Q: The target is a carrier domain-containing protein from Pseudonocardiaceae, possibly just one domain of it.

Target sequence: MTTNEAVDSVADSEVATRISAYVETKAKAAVAHDTDLAEAGILTSMVAMEMVVFLESAFEISIIGRDLKMDNFRTVNTMAALVTRLRETAADA

Starting nanobody, numbered sequentially along its chain: QVQLVESGGGLVQAGGSLRLSCTASGRTFSTAVMAWFRQAPGKERDRVSAISKSGRSTWYHDSVKGRFTISRDNAKNTVYLQMNSLKPEDTAVYYCAALEYRGDDLFDDTTYWGQGTQVTVSS

Modelled complex:
Amino acid sequence: MTTNEAVDSVADSEVATRISAYVETKAKAAVAHDTDLAEAGILTSMVAMEMVVFLESAFEISIIGRDLKMDNFRTVNTMAALVTRLRETAADA
Amino acid sequence: QVQLVESGGGLVQAGGSLRLSCTASGRTFSTAVMAWFRQAPGKERDRVSAISKSGRSTWYHDSVKGRFTISRDNAKNTVYLQMNSLKPEDTAVYYCAALEYRGDDLFDDTTYWGQGTQVTVSS
Repeated sequence: MTTNEAVDSVADSEVATRISAYVETKAKAAVAHDTDLAEAGILTSMVAMEMVVFLESAFEISIIGRDLKMDNFRTVNTMAALVTRLRETAADA
Repeated sequence: QVQLVESGGGLVQAGGSLRLSCTASGRTFSTAVMAWFRQAPGKERDRVSAISKSGRSTWYHDSVKGRFTISRDNAKNTVYLQMNSLKPEDTAVYYCAALEYRGDDLFDDTTYWGQGTQVTVSS
């Protein structure tokens, strides 16, 4: 498993699919799982706040501190990876 | 600070074309993602198109793909929206926007808006 292959695996997950559906409600268009949402003009502070609330509620996680970084929210794929990591951390606690 | 001035709006018949321009001042244009939004009466402001800092990546709302083209000329500090095959449902006030992120923290961004330019497409 390389970094690219791990991202591709998460990109096909149920988590990524749910995130994509939500992002598309904000974009009002189909959004590829690797589209840079900041470069596409979608990821504003308001959308980012709504995204954090959505992820926390939908996946029962807490996103705080250094996890609130642009790189974690740039694409559906990176958000799915963040969610997966945080769910694993919460399960271990 | 960025000041954004739109021009090129007006009245056009369905099937026609318009080109909107937006000139930015106050800071380096090449550091911002530029976008066009539109708002029809009684509707939310929708993002129509966006173009990356370098101009290499573009994004379009599904309702305008194939008809509208965004471009930018960083030497002229200007972003353009070429609107072809216009329909009455394209009638709206069109706003230029500049999006800048100041760091890697999620909430550290600024959006600058122009005053808007009216586009009216008659049948």

How does this binder sit?

A: It has no reliably predicted placement on the target. All structures and outcomes here come from computation, not measurement.

Q: Round 1 changes V to A at position 33 in CDR1 and L to K at position 106 in CDR3. Is stronger binding predicted?

A: No, weaker. Neither design docks convincingly, so contacts cannot explain the difference. The starting design remains the current lead.

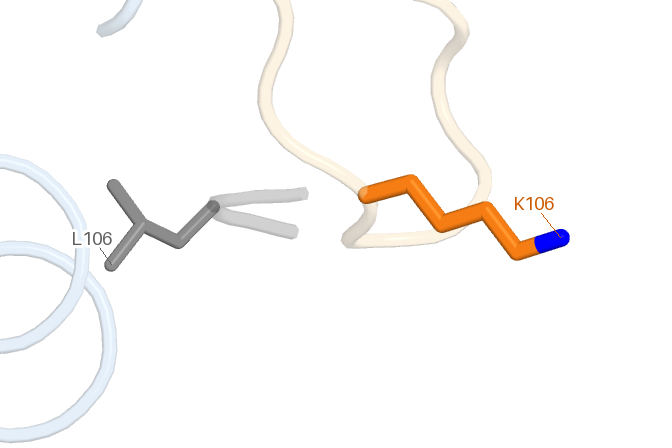
L to K at position 106, old binder overlaid on the new pose, with old side chains gray, new ones orange and target residues blue (none is close enough here). The close-ups each come from a single predicted structure, whose polar contacts are dashed; the description keeps to bonds found in a majority of the models.

Q: Round 2 tries L to I at position 106 and D to V at position 109, both in CDR3. Claim: predicted binding stays about equal. True or false?

A: False; it improves, and this becomes the current lead. A credible pose appears. I106 nestles against target A48, L68, M70 and F73 and pairs backbones with L68, while V109 touches target S45 and hydrogen-bonds to it through its own backbone. Branched, nonpolar side chains plausibly suit this greasy patch, though neither substitution is tested alone.

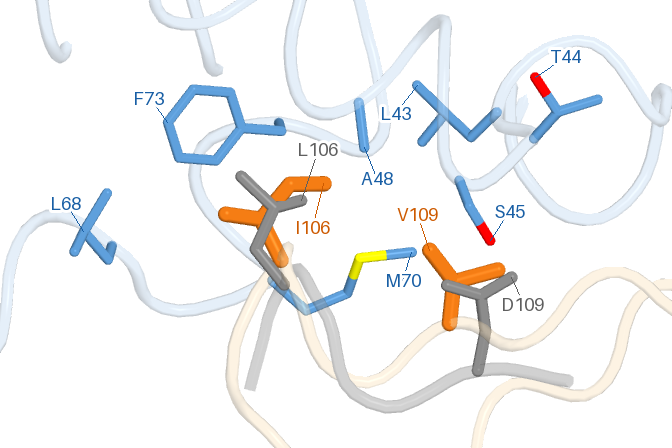
L to I at position 106 and D to V at 109, near target S45, A48, L68, M70 and F73.

Q: Round 3 makes three CDR3 substitutions: L to I at position 99, I to P at 106 and T to V at 111. What is the expected affinity change?

A: A large decrease, with no dependable pose. L99 had rested on target G41 and T44. Proline lacks the backbone NH that may help position 106 pair with target L68, and valine lacks the hydroxyl T111 offered target S45. Any of these could matter.

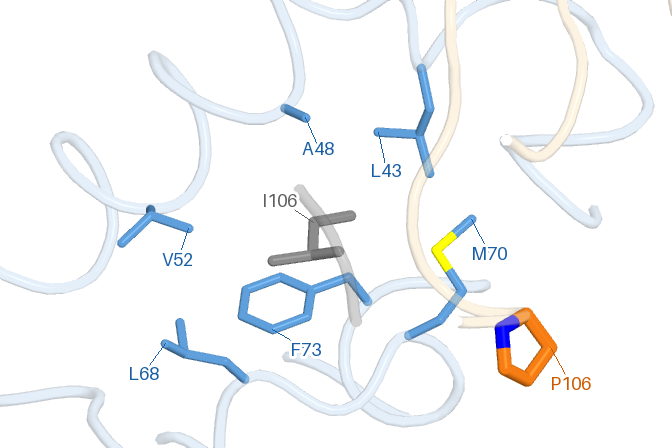
I to P at position 106, overlaid on the earlier pose near target L43, L68 and F73.

Q: Round 4 changes D to S at position 105 in CDR3. Will the modelled binder engage more strongly?

A: Yes, and it becomes the current lead. D105 grazed target L68 and M70; serine grazes those and K69, while binder T111 gains contact with target T44. Removing a charge beside nonpolar residues may help, but the contacts explain little.

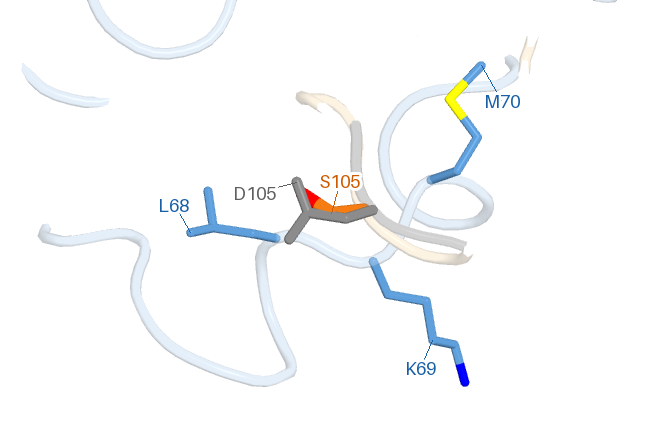
D to S at position 105, beside target L68, K69 and M70.

Q: Round 5 combines A to V at position 50 in CDR2 with E to Y at 100 and T to D at 111 in CDR3. Is predicted binding about equal?

A: No, better, so all three carry forward. V50 settles onto target A40 and G41, which alanine only brushed. D111 keeps hydrogen bonds to target S45, at a helix start where negative charge is often welcome. Position 100 has no steady contact either way. Binder E44 gains a salt bridge to target K28, while some other contacts lapse. The credit cannot be divided.

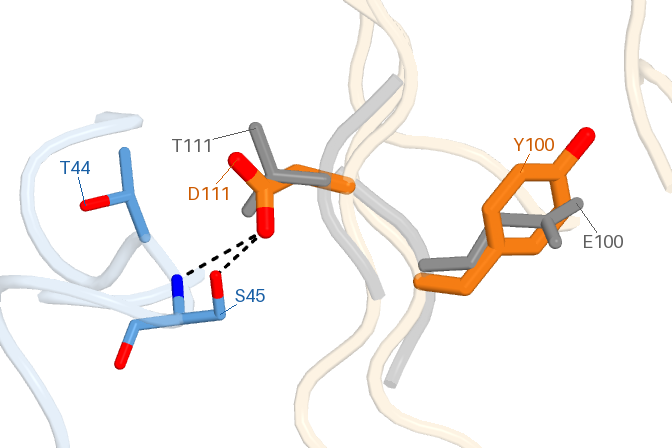
T to D at position 111 and E to Y at 100, with target T44 and S45.

Q: Round 6 tries D to R at position 104 and D to I at 111, both in CDR3. How does expected affinity change?

A: It falls sharply, and the pose becomes uncertain. D104 had paired backbones with target M70. Isoleucine cannot reproduce D111's side-chain hydrogen bonds to target S45, although the charge reversal at 104 may also hurt.

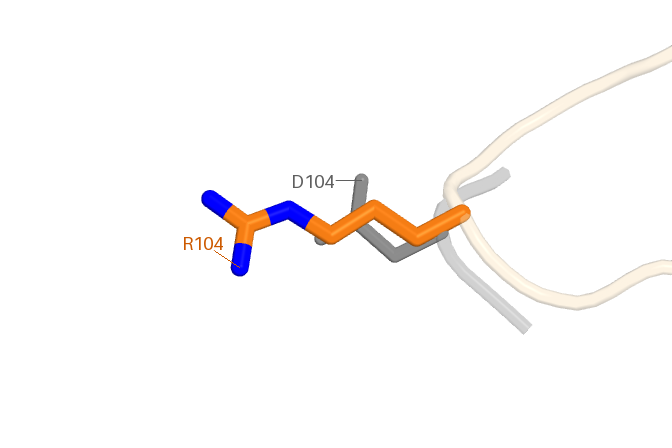
D to R at position 104, with no target residue close enough to draw.

Q: Round 7 changes V to A at position 50 and Y to W at 101 in CDR3. Is engagement predicted to strengthen?

A: No, it stays about the same, and the current lead stands. Tryptophan covers target A38, L43 and M70 as tyrosine did, but drops the hydrogen bonds to the A38 and L43 backbones. A50 loosens against target A40 and G41. New contacts elsewhere may compensate.

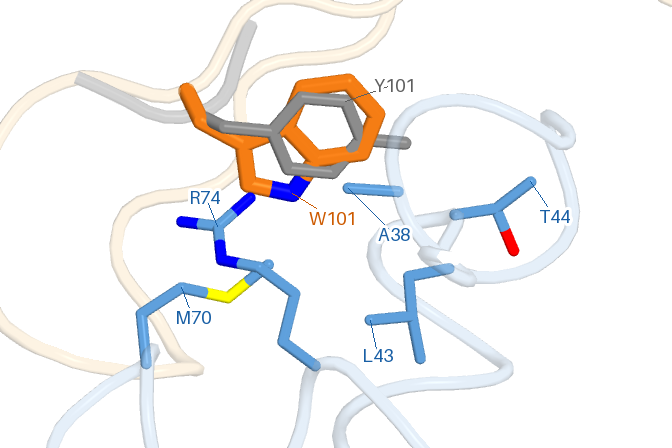
Y to W at position 101, near target A38, L43 and M70.

Q: Round 8 takes V to A at position 50, V to D at 109 and D to T at 111. Claim: predicted binding is about equal.

A: False; it is far worse. V109 had lain against target T44, S45, A48 and M70. Aspartate there bonds to S45 but gives up the other packing, while T111 loses steady contact and A50 loosens. A charge seems a poor replacement for that nonpolar cover.

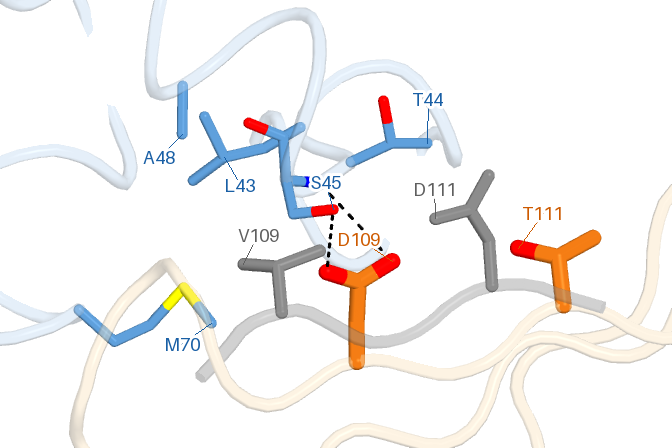
V to D at position 109 and D to T at 111, near target T44, S45 and A48.

Q: Round 9 has V to I at position 50, Y to I at 101 and I to Y at 106. What change is expected?

A: A large loss of affinity, with no trustworthy pose. Position 101 loses its ring and hydroxyl, and tyrosine may crowd the patch I106 occupied among target L43, A48, V52, L68 and F73. The causes cannot be separated.

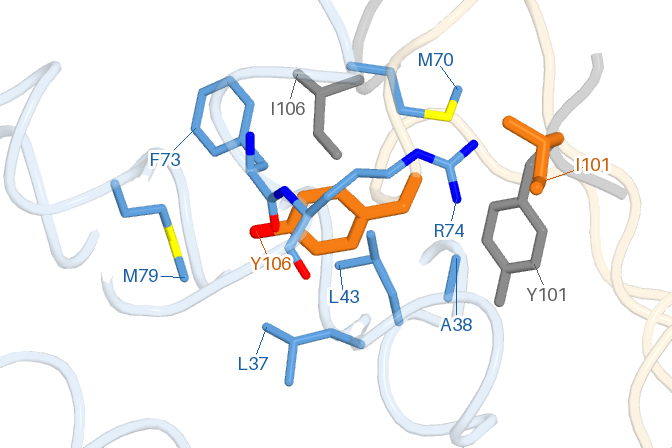
I to Y at position 106 and Y to I at 101, overlaid on the earlier pose near target L43, M70 and F73.

Q: Round 10 changes R to D at position 102 and F to Y at 107, both in CDR3. Will predicted binding be stronger?

A: Yes, making this the current lead. Position 102 has no steady contact before or after, and Y107 lies on target M49, V52 and L68 just as phenylalanine did. Binder Y101 even loses its bond to target A38, so contacts leave the gain unexplained.

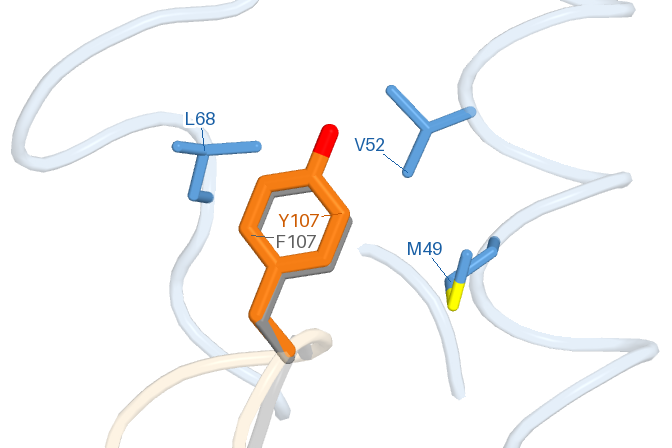
F to Y at position 107, against target M49, V52 and L68.

Q: Round 11 is I to A at position 106. True or false: predicted binding is about equal?

A: False; it is worse. The backbone bond to target L68 survives, but of isoleucine's packing on target L43, A48, V52, L68, M70 and F73, only F73 remains. As a lone substitution, this suggests that filling the hydrophobic patch matters.

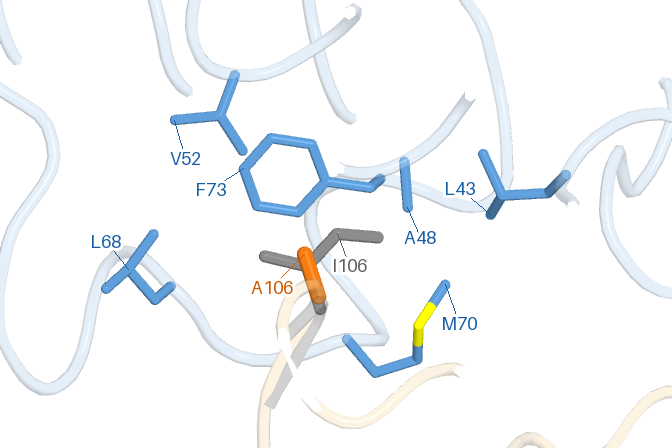
I to A at position 106, among target L43, A48, V52, L68, M70 and F73.

Q: Round 12 brings V to I at position 50, Y to F at 101 and I to R at 106. What happens to expected affinity?

A: It drops steeply, and no reliable pose remains. Arginine would bring charge into I106's hydrophobic site, a likely cost. Phenylalanine also lacks the hydroxyl Y101 offered the target L43 backbone, and I50 adds bulk.

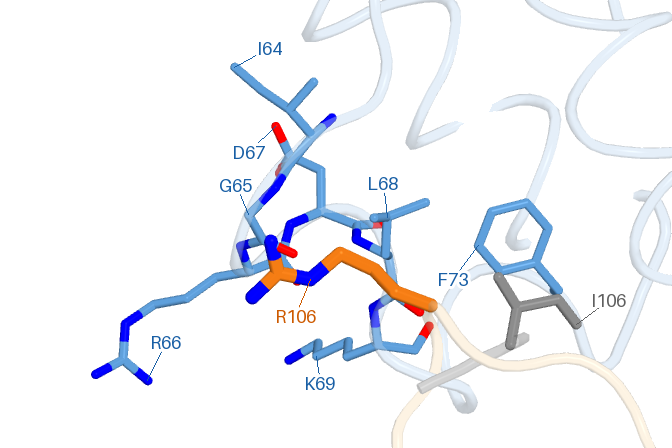
I to R at position 106, overlaid on the earlier pose near target D67, L68 and F73.

Q: Round 13 changes Y to H at position 101. Does the modelled binder hold more strongly?

A: No, about as strongly, so tyrosine stays. Histidine keeps the packing on target A38, L43 and M70 and the bond to L43's backbone, and its own backbone bonds to target R74. Another polar ring apparently serves.

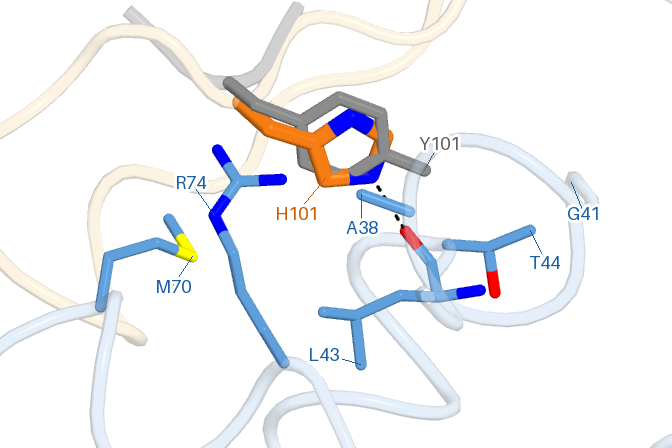
Y to H at position 101, near target A38, L43, M70 and R74.

Q: Round 14 pairs Y to L at position 101 with I to M at 106. Are the variant and current lead predicted to bind about equally?

A: No, the variant is far worse. L101 merely skims target M70 and R74, losing tyrosine's packing and hydrogen bond. M106 keeps the backbone pairing but no longer packs against target L43 or L68. Shape seems to matter beyond hydrophobicity.

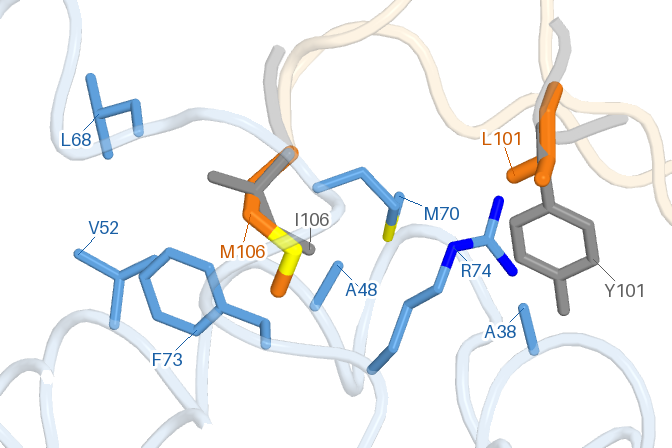
I to M at position 106 and Y to L at 101, near target A38, L68, M70 and F73.

Q: Round 15 tries Y to F at position 107 and V to A at 109. What is the expected affinity change?

A: A decrease. F107 touches the same target residues as tyrosine, while A109 gives up valine's packing and only brushes target L43 and S45. That points toward position 109, though the lost hydroxyl at 107 may contribute.

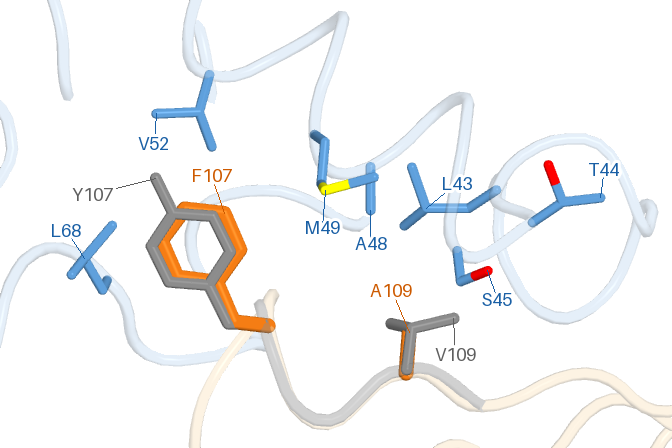
V to A at position 109 and Y to F at 107, near target S45, A48, M49 and V52.

Q: Round 16 changes V to L at position 50 and Y to D at 101. Is tighter binding predicted?

A: No, much weaker, without a convincing pose. Aspartate puts a short, charged group where a ring covered target A38, L43 and M70. Leucine may also fit poorly against target A40 and G41.

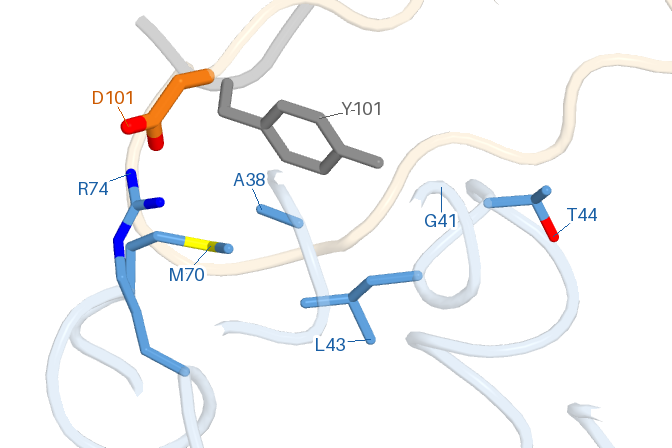
Y to D at position 101, overlaid on the earlier pose near target A38, L43 and M70.

Q: Round 17 combines V to L at position 50, S to Y at 52 in CDR2 and S to E at 105. Claim: predicted binding is about equal.

A: False; it is far worse. Y52 turns a faint touch on target E39 into packing and a hydrogen bond, and E105 leans on target L68. But L50 loosens from target A40 and G41, and binder Y101 and V109 leave target M70. The larger residues may displace the binder.

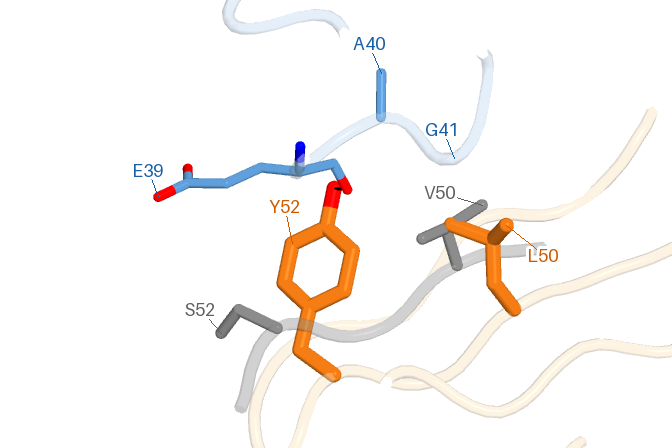
V to L at position 50 and S to Y at 52, beside target E39, A40 and G41.

Q: Round 18 takes V to A at position 50 and I to Y at 106. How does expected affinity change?

A: It decreases greatly. Y106 keeps most of isoleucine's contacts and bonds to target A48's backbone, but loses target L43, while binder V109 leaves target A48 and M70. A50 loses target G41. Since A50 is tolerated in round 7, the bulky ring is the likelier cause.

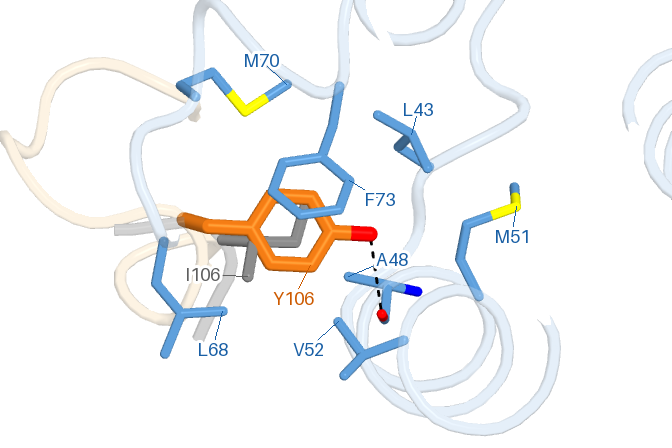
I to Y at position 106, among target L43, A48, V52, L68 and F73.

Q: Which design is best overall?

A: The round 10 design, with a confidently modelled interface and far better predicted binding than the start.

Final sequence: QVQLVESGGGLVQAGGSLRLSCTASGRTFSTAVMAWFRQAPGKERDRVSVISKSGRSTWYHDSVKGRFTISRDNAKNTVYLQMNSLKPEDTAVYYCAALYYDGDSIYDVTDYWGQGTQVTVSS

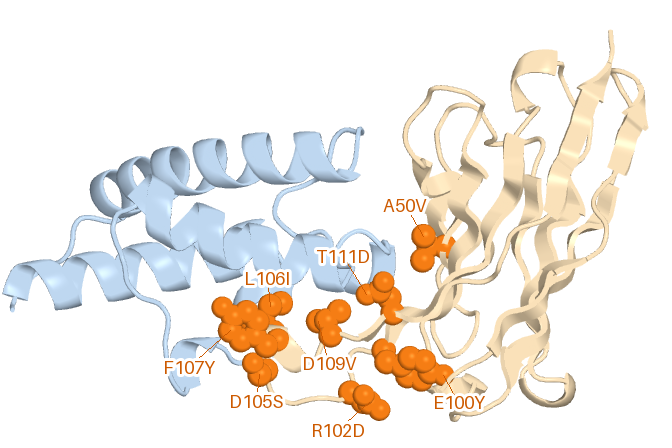
The final complex, target pale blue and binder pale orange, with side chains that differ from the start as orange spheres.

Q: What does this target want from a binder?

A: The predictions favor a CDR3 that covers its hydrophobic patch: isoleucine at 106 among target L43, A48, V52, L68, M70 and F73, valine at 109 beside it, and an aromatic at 107 over target M49 and V52. They favor a hydrogen-bond-capable ring at 101, a polar side chain such as aspartate at 111 facing target S45, and small, neutral serine at 105.

Binder positions 104 and 106 pair backbones with target M70 and L68. Compact V50 covers target A40 and G41, while framework E44 and D46 form salt bridges with target K28 and framework R47 bonds to the target A27 and A40 backbones.

The predictions disfavor shrinking position 106. With less certainty, because those substitutions come in groups, they also disfavor charge, proline or a bulky ring at 106, alanine or aspartate at 109, non-ring residues at 101, nonpolar residues at 111, and anything larger than valine at 50.